Designing a minibinder for an Entamoeba beta-lactamase domain

A tryptophan sits in a loop of a putative beta-lactamase domain from Entamoeba, offering a binding partner the largest ring system of any amino acid. Here a 63-residue minibinder lays two helices against that loop and its surroundings.

Target sequence: MAKLNSLIYSCLPTGIIQANCCILGNPETGNYIVTDVGGDADRVISRAKSIGLKKCIGVYFTHGHFDHVSGAKKIKELTGAPLCLHEKDIELYNNLPMQCDYFGVPEVSNLPPIDIILKGGDEINLDGHKGVVLHTPGHSPGSCSFYFKDEEIVINGDTLFAGSYGRTDLWGSSFSQLKASIKNVLFSLPMNTIVVTGHGSNTTIREAKKSNMICFA

Starting binder: REPMEQAIRRLEEQLESNRRFLKRFMAKNSDPALRARVKAQFDQMKKELQEALRNAKRALAAS

Backbone model:
């Protein structure tokens, strides 16, 4: 029996801060996962349908900041899929009102519980297509990057941006951890790996190693 | 040279944001245990950002 290696993906900004939501799907089965639903859960589902996808089998949060998780209740209601988050960001997730007050945005509360507690090294399995959860703390204590080797992508949330890196002035942040996560974990990935960022444009490991601000900080 | 200057500016912005957040948090919260825990977190973050800023400034001066 031949192994299926091709997935499709679509990225769209969601919610009031326009956090990137990534849809990663198997066109043969119609099964898909989503990462970081900052809002607009109905638009996320409509996008998945428009590219031939049918069933969400998991929601994976890169970290527990409000702009990446504010759609959790609605996406859970629409899909029934398990919500997944790293253990070290559960406190952030449970304290969205504090975050919303700090950022001066409308309060989001009463998020459903996280169904699957992630740890570094955990596997993401989409019909035999495998990704790995990389623990990449610094922007938040439980920041993760989801690496799909065969698809040559890493969905890294707010750890790296095109040309820049995630802020480390928020609850539980650490600049030294962020720098170590980027230099020791992300920069060890193949150079042509596409970095799907939490906001704005994609980049690559090659481009980041060459000229990202973190290299000079 | 310009990337080093950009990195310095970003670190300076994060230091100011760290200071402003802590001030605002302390003004809104009276629980002594919570205040102590958050202050310790932000003091550690400040130390790390200050060290990173010193290192970046040394690297710029050496370029």
């Amino acid at each position: 029996m031949a192994k299926l290696n091709s997935l499709i993906y679509s990225c769209l900004p969601t919610g009031i801060i326009q956090a990137n939501c990534c849809i990663l799907g198997n066109p043969e089965t119609g099964n898909y996962i989503v990462t970081d639903v900052g809002g607009d859960a109905d638009r996320v589902i409509s996008r998945a349908k428009s590219i031939g996808l049918k069933k969400c089998i998991g929601v994976y949060f890169t970290h527990g900041h409000f702009d990446h998780v504010s759609g959790a209740k609605k996406i859970k209601e629409l899909t029934g899929a398990p919500l997944c988050l790293h253990e070290k960001d559960i406190e952030l997730y449970n304290n969205l009102p504090m975050q919303c007050d700090y950022f001066g945005v409308p309060e989001v509360s009463n998020l459903p519980p996280i169904d699957i507690i992630l740890k570094g090294g955990d596997e993401i399995n989409l019909d035999g297509h495998k990704g790995v959860v990389l623990h990449t703390p610094g922007h938040s204590p439980g920041s993760c990057s989801f690496y799909f080797k065969d698809e040559e992508i890493v969905i890294n949330g707010d750890t790296l941006f095109a040309g820049s890196y995630g802020r480390t002035d928020l609850w539980g942040s650490s600049f030294s951890q962020l720098k170590a996560s980027i230099k020791n974990v992300l920069f060890s990935l193949p150079m042509n790996t596409i970095v799907v960022t939490g906001h704005g444009s994609n980049t690559t490991i090659r481009e980041a190693k060459k000229s990202n601000m973190i290299c000079f900080a | 040279r310009e990337p080093m200057e950009q990195a310095i500016r970003r670190l300076e912005e994060q230091l100011e944001s760290n200071r402003r957040f802590l001030k605002r948090f302390m003004a809104k919260n009276s629980d002594p245990a919570l205040r102590a825990r958050v202050k310790a977190q932000f003091d550690q973050m400040k130390k790390e950002l200050q060290e990173a800023l010193r290192n970046a400034k040394r690297a710029l001066a050496a370029s």

The tryptophan is the target's W171. Below, positions up to 63 belong to the binder and all higher numbers to the target. Each candidate carries substitutions made on the reference, the best design so far. Every structure and outcome comes from computation, with nothing measured in an assay.

Candidate 1 is Q14N/E48G. Q14 hydrogen-bonds to the target's T168, and E48 to S174, S176 and the backbone of F175 and S176. Predicted affinity decreases sharply, and the model cannot place the binder reliably. Asparagine may be too short to reach, while glycine drops the carboxylate and tends to loosen helices.

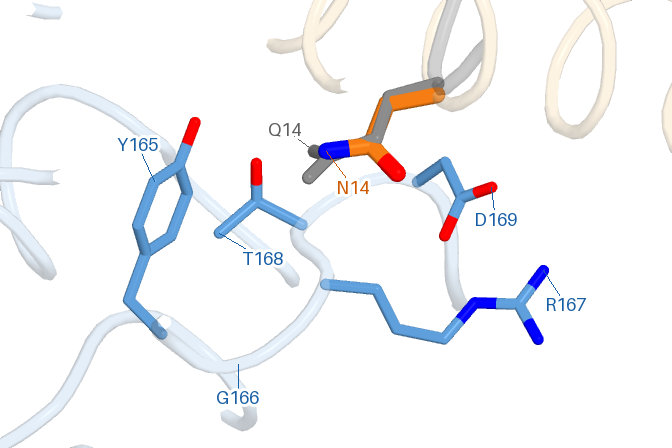
Q14N overlaid on the reference pose, with the old side chain gray, the new one orange and target residues Y165 to D169 blue. The close-ups each come from a single predicted structure, whose polar contacts are dashed; a bond that most other predictions lack is treated as absent in the text.

Candidate 2 is Q6D/S17Q/K28I. Q6 grazes M213, S17 hydrogen-bonds to R167 and D169, and K28 forms a salt bridge with D101. The set is predicted to impair binding severely. Q17 rests against D169 without serine's bonds, the salt bridge disappears, and Q14 lets go of T168. The longer glutamine may push the helix off this loop.

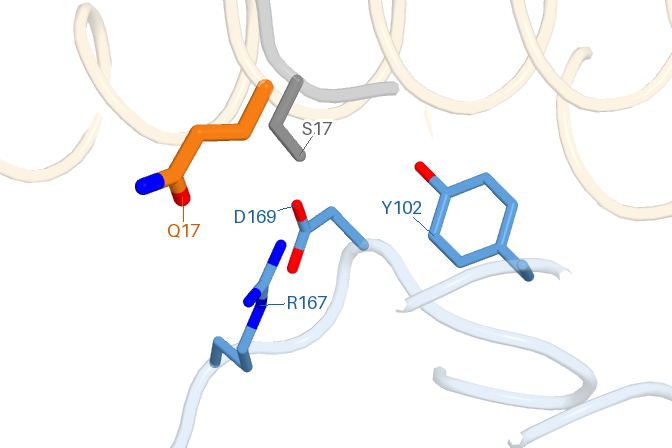
S17Q with target residues Y102, R167 and D169.

Candidate 3 is R10N/F21L. R10 hydrogen-bonds to S164 and the Y165 backbone while lying along Y165 and M213, and F21 leans on Y102 and W171. By the model, this design is less likely to bind. N10 hydrogen-bonds to Y165, but L21 only skims the loop around D169. Both replacements are smaller, so lost packing is a plausible cause.

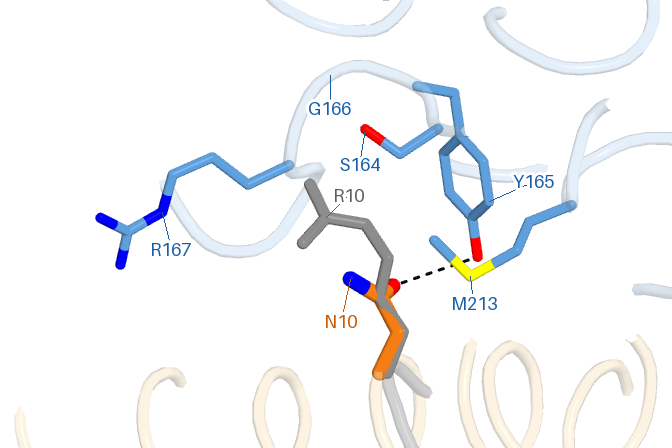
R10N with target residues S164, Y165 and M213.

Candidate 4, F21R/E48Q, changes the ring beside Y102 and W171 and the glutamate bonded to S174 through S176. It is predicted to destabilize the complex greatly, and no dependable pose emerges. Arginine may put charge into an aromatic patch, and neutral glutamine probably holds backbone NH groups less well than a carboxylate.

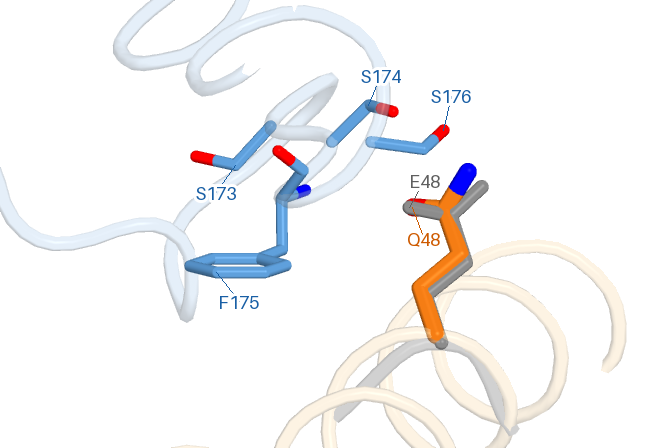
E48Q overlaid on the reference pose beside target residues S173 to S176.

Candidate 5 is R10S/L11H/F42Y. R10 lies along Y165 and M213, L11 meets F175 and A217, and F42 touches W171. Predicted affinity decreases. S10 and Y42 make only glancing contact, and H11 keeps F175 but loses A217. Thinner nonpolar packing seems to outweigh the contacts that N18 and Q41 gain.

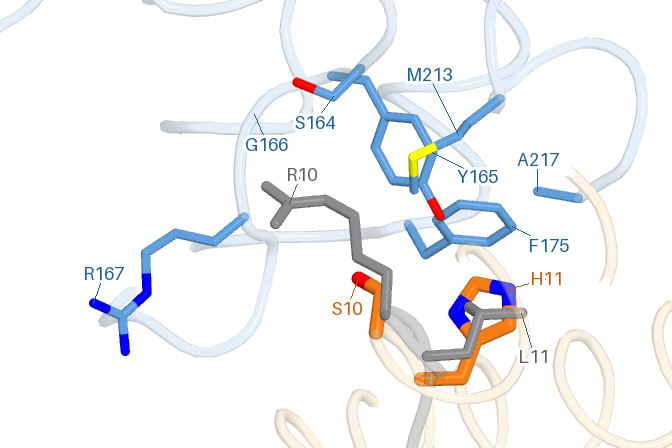
R10S/L11H with target residues Y165, F175, M213 and A217.

Candidate 6 is M4T/R10F. M4 rests on F216, and R10 supplies the hydrogen bonds to S164 and Y165. Predicted affinity increases greatly, making this the new reference. T4 hardly reaches F216, while F10 settles against Y165, R167 and M213. A flat, nonpolar ring probably suits this patch better than polar groups do, although neither substitution is tested alone.

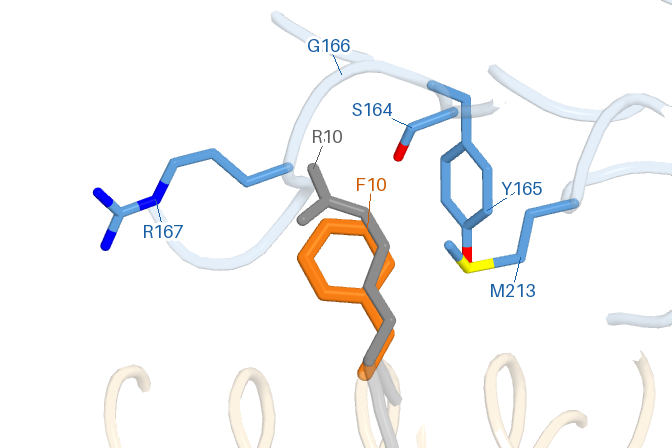
R10F with target residues Y165, R167 and M213.

Candidate 7 is F21R/F42Y. F21 now nestles among Y102, L170 and W171, and F42 brushes D169 and W171. The model finds this design far less likely to bind and cannot settle on a placement. Both substitutions add polarity near W171, which may be costly to bury.

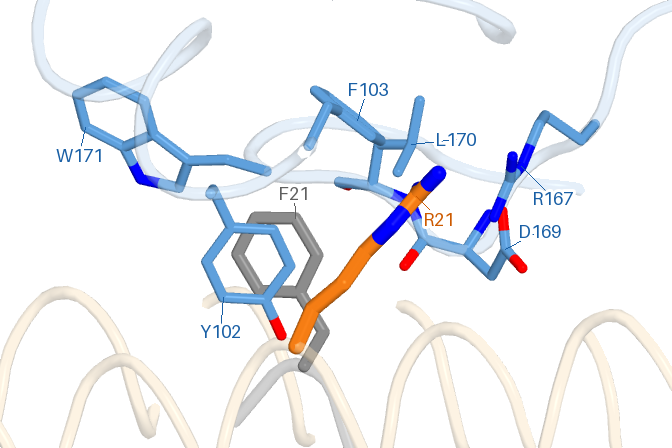
F21R overlaid on the reference pose near target residues Y102, L170 and W171.

Candidate 8 is A7P/F10W/L49K. A7 fits against M213, F216 and A217, F10 covers the Y165 patch, and L49 touches F175. The trio is predicted to destabilize the complex severely, leaving no trustworthy pose. Proline could kink the first helix, tryptophan could be too large, and lysine brings charge to a nonpolar contact.

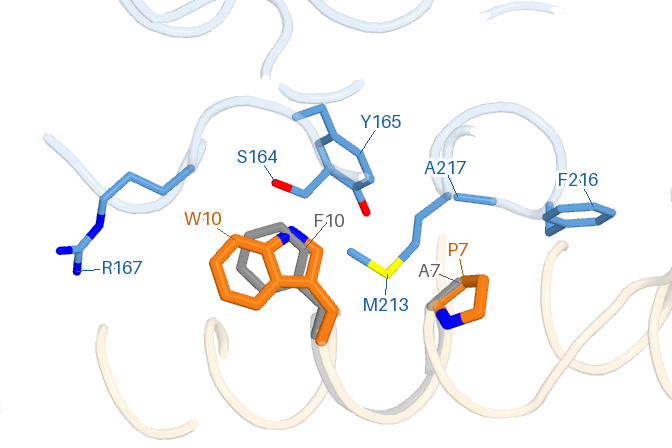
A7P/F10W with target residues Y165, M213, F216 and A217.

Candidate 9 is V38R/M45S. V38 touches W171, and M45 lies across D169, L170 and S173. The pair is predicted to improve binding and is carried forward. R38 keeps the W171 contact, S45 hydrogen-bonds to the T168 backbone, and F42 and L49 gain packing, though S17 loses its bond to D169. Serine may let the second helix sit closer, and arginine may interact favorably with the tryptophan ring.

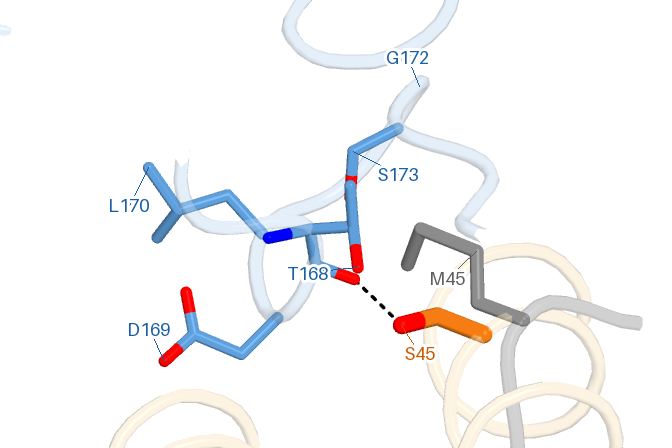
M45S with target residues T168, D169, L170 and S173.

Candidate 10 is N18H/E48N. N18 sits against D169, and E48 still bonds to S174 through S176. Predicted affinity decreases steeply, and the binder's position becomes uncertain. Asparagine lacks glutamate's reach and charge, which may undo those bonds, while histidine could crowd D169.

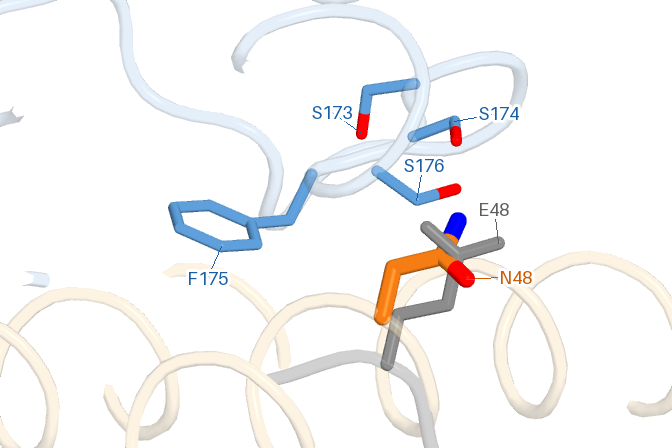
E48N overlaid on the reference pose beside target residues S173 to S176.

Candidate 11 is L11W/R37N/R38W. L11 contacts F175 and A217, R37 forms a salt bridge with E91, and R38 lies on W171. These changes are predicted to impair binding heavily. With no reliable pose, the cause is a guess: the tryptophans may not fit, and asparagine cannot supply a salt bridge.

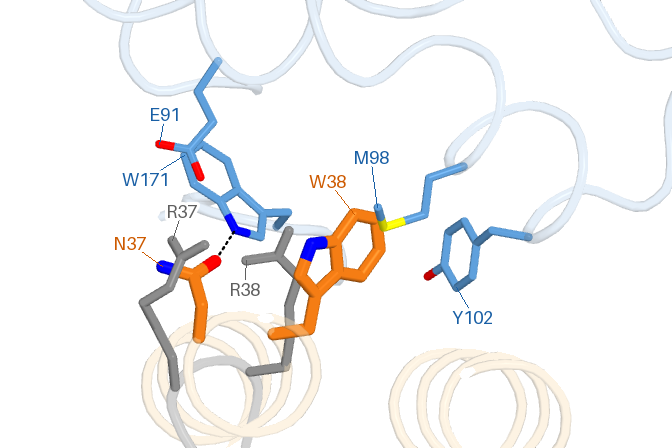
R37N/R38W with target residues E91, M98, Y102 and W171.

Candidate 12 is F10Y/E48K. F10 rests on Y165 and M213, and E48 accepts hydrogen bonds from S174 through S176. The result is much less likely to bind, by the model, and has no convincing pose. Lysine cannot accept those bonds, making it the likelier culprit, but tyrosine's effect cannot be separated.

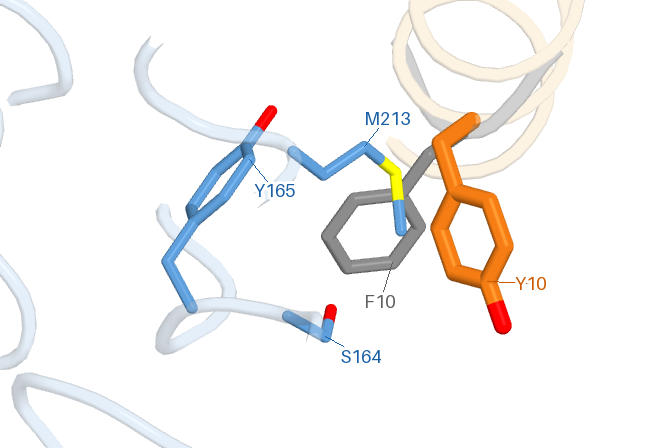
F10Y overlaid on the reference pose near target residues S164, Y165 and M213.

Candidate 13 is T4P/F21L/Q41H. T4 grazes F216, F21 contacts Y102, R167, D169 and L170, and Q41 touches W171. The combination is predicted to stabilize the complex and becomes the reference. P4 sits against F216, L21 keeps Y102 and L170, and H41 lies on W171 while hydrogen-bonding to the backbone of G172 and S173. Those bonds may drive the gain, and proline is usually tolerated in a helix's first turn. F21L also appears in candidate 3, so leucine may be merely acceptable.

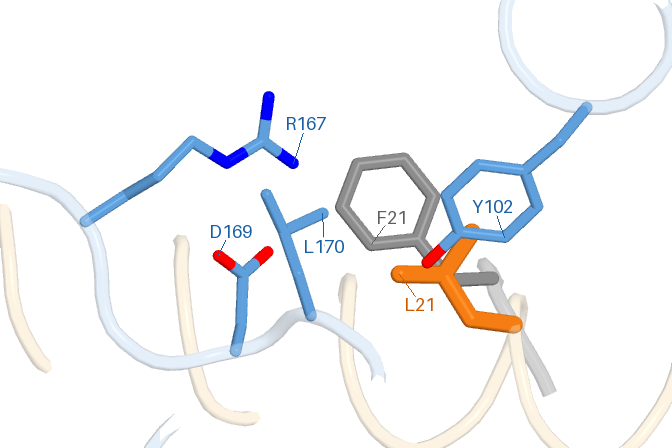
F21L with target residues Y102, R167, D169 and L170.

Candidate 14 is L11M/R38E. L11 now lightly touches Y165, F175 and A217, and R38 rests on W171. Predicted affinity decreases. M11 skims only Y165, while E38 contacts M98 and hydrogen-bonds to W171. However, R37 leaves W171 and H41 loses G172, suggesting that the new bond comes at its neighbors' expense.

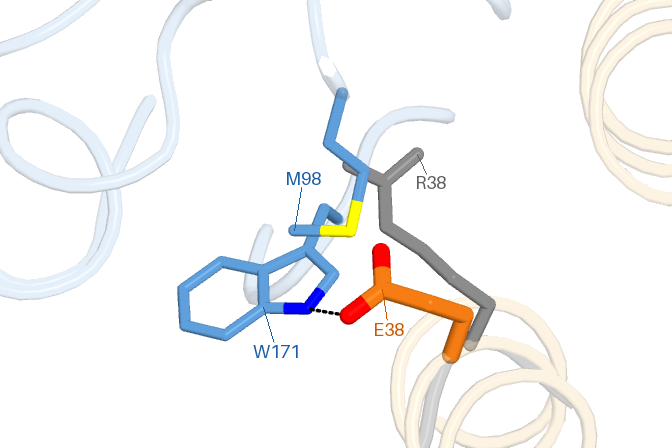
R38E near target residues M98 and W171, with the reference binder overlaid on the new pose.

Candidate 15 is R37L/R38Y/A52W. Both arginines touch W171, R37 also pairs with E91, and A52 sits against F175. A large destabilization of the complex is predicted, with no clear placement of the binder. Leucine cannot keep the salt bridge, and tryptophan may overfill the space beside F175.

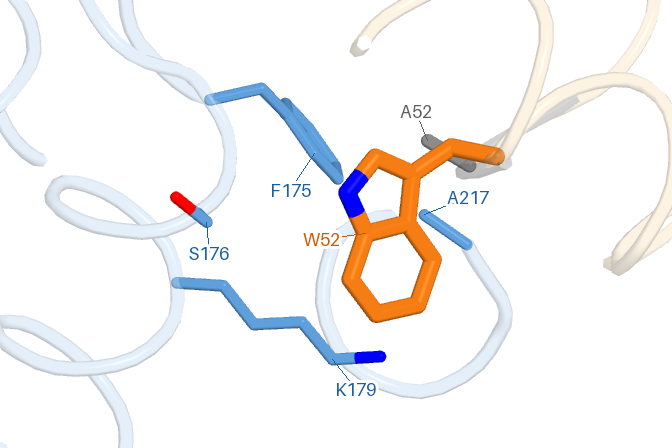
A52W with target residues F175, S176, K179 and A217.

Candidate 16 is H41Y/F42W. H41 bonds to the G172 and S173 backbone, and F42 presses against L170 and W171. The pair is predicted to impair binding. Y41 bonds to the L170 backbone instead, W42 scarcely meets W171, and the R37 salt bridge and S45 hydrogen bond disappear. The larger rings probably shift the second helix.

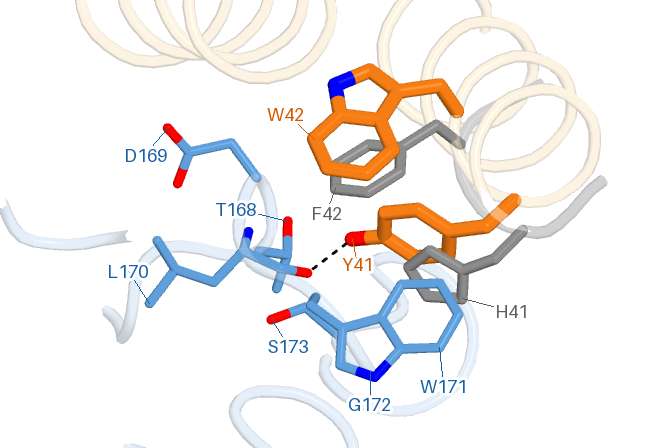
H41Y/F42W with target residues T168 to S173.

The best design overall is candidate 13, whose sequence is: REPPEQAIRFLEEQLESNRRLLKRFMAKNSDPALRARRKAHFDQSKKELQEALRNAKRALAAS

It differs from the start by M4P/R10F/F21L/V38R/Q41H/M45S. Its predicted affinity is far higher, and its interface is modelled with confidence.

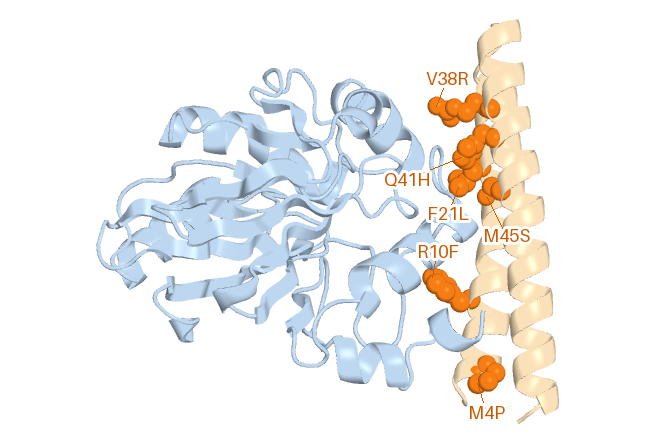
The final complex, with the target pale blue, the binder pale orange and side chains that differ from the start as orange spheres.

What does this target want from a binder? Because substitutions always come in groups here, preferences at single positions are inferences. On the binder's first helix, the predictions favor phenylalanine at 10 against the target's Y165, R167 and M213, and a nonpolar residue at 21 against Y102 and L170. Between them, Q14 and S17 supply hydrogen bonds to the loop from R167 to D169. At either end, P3 and P4 meet F216, and K28 pairs with D101.

On the second helix, the predictions favor surrounding the target's W171 with arginines at 37 and 38, histidine at 41 and phenylalanine at 42, with R37 also reaching E91. They favor small residues at 45 and 52, and glutamate at 48: every candidate that replaces E48 suffers a large drop in predicted affinity. They disfavor arginine at 21, proline inside the first helix at 7, larger rings at 42, and added tryptophans at the interface positions tried.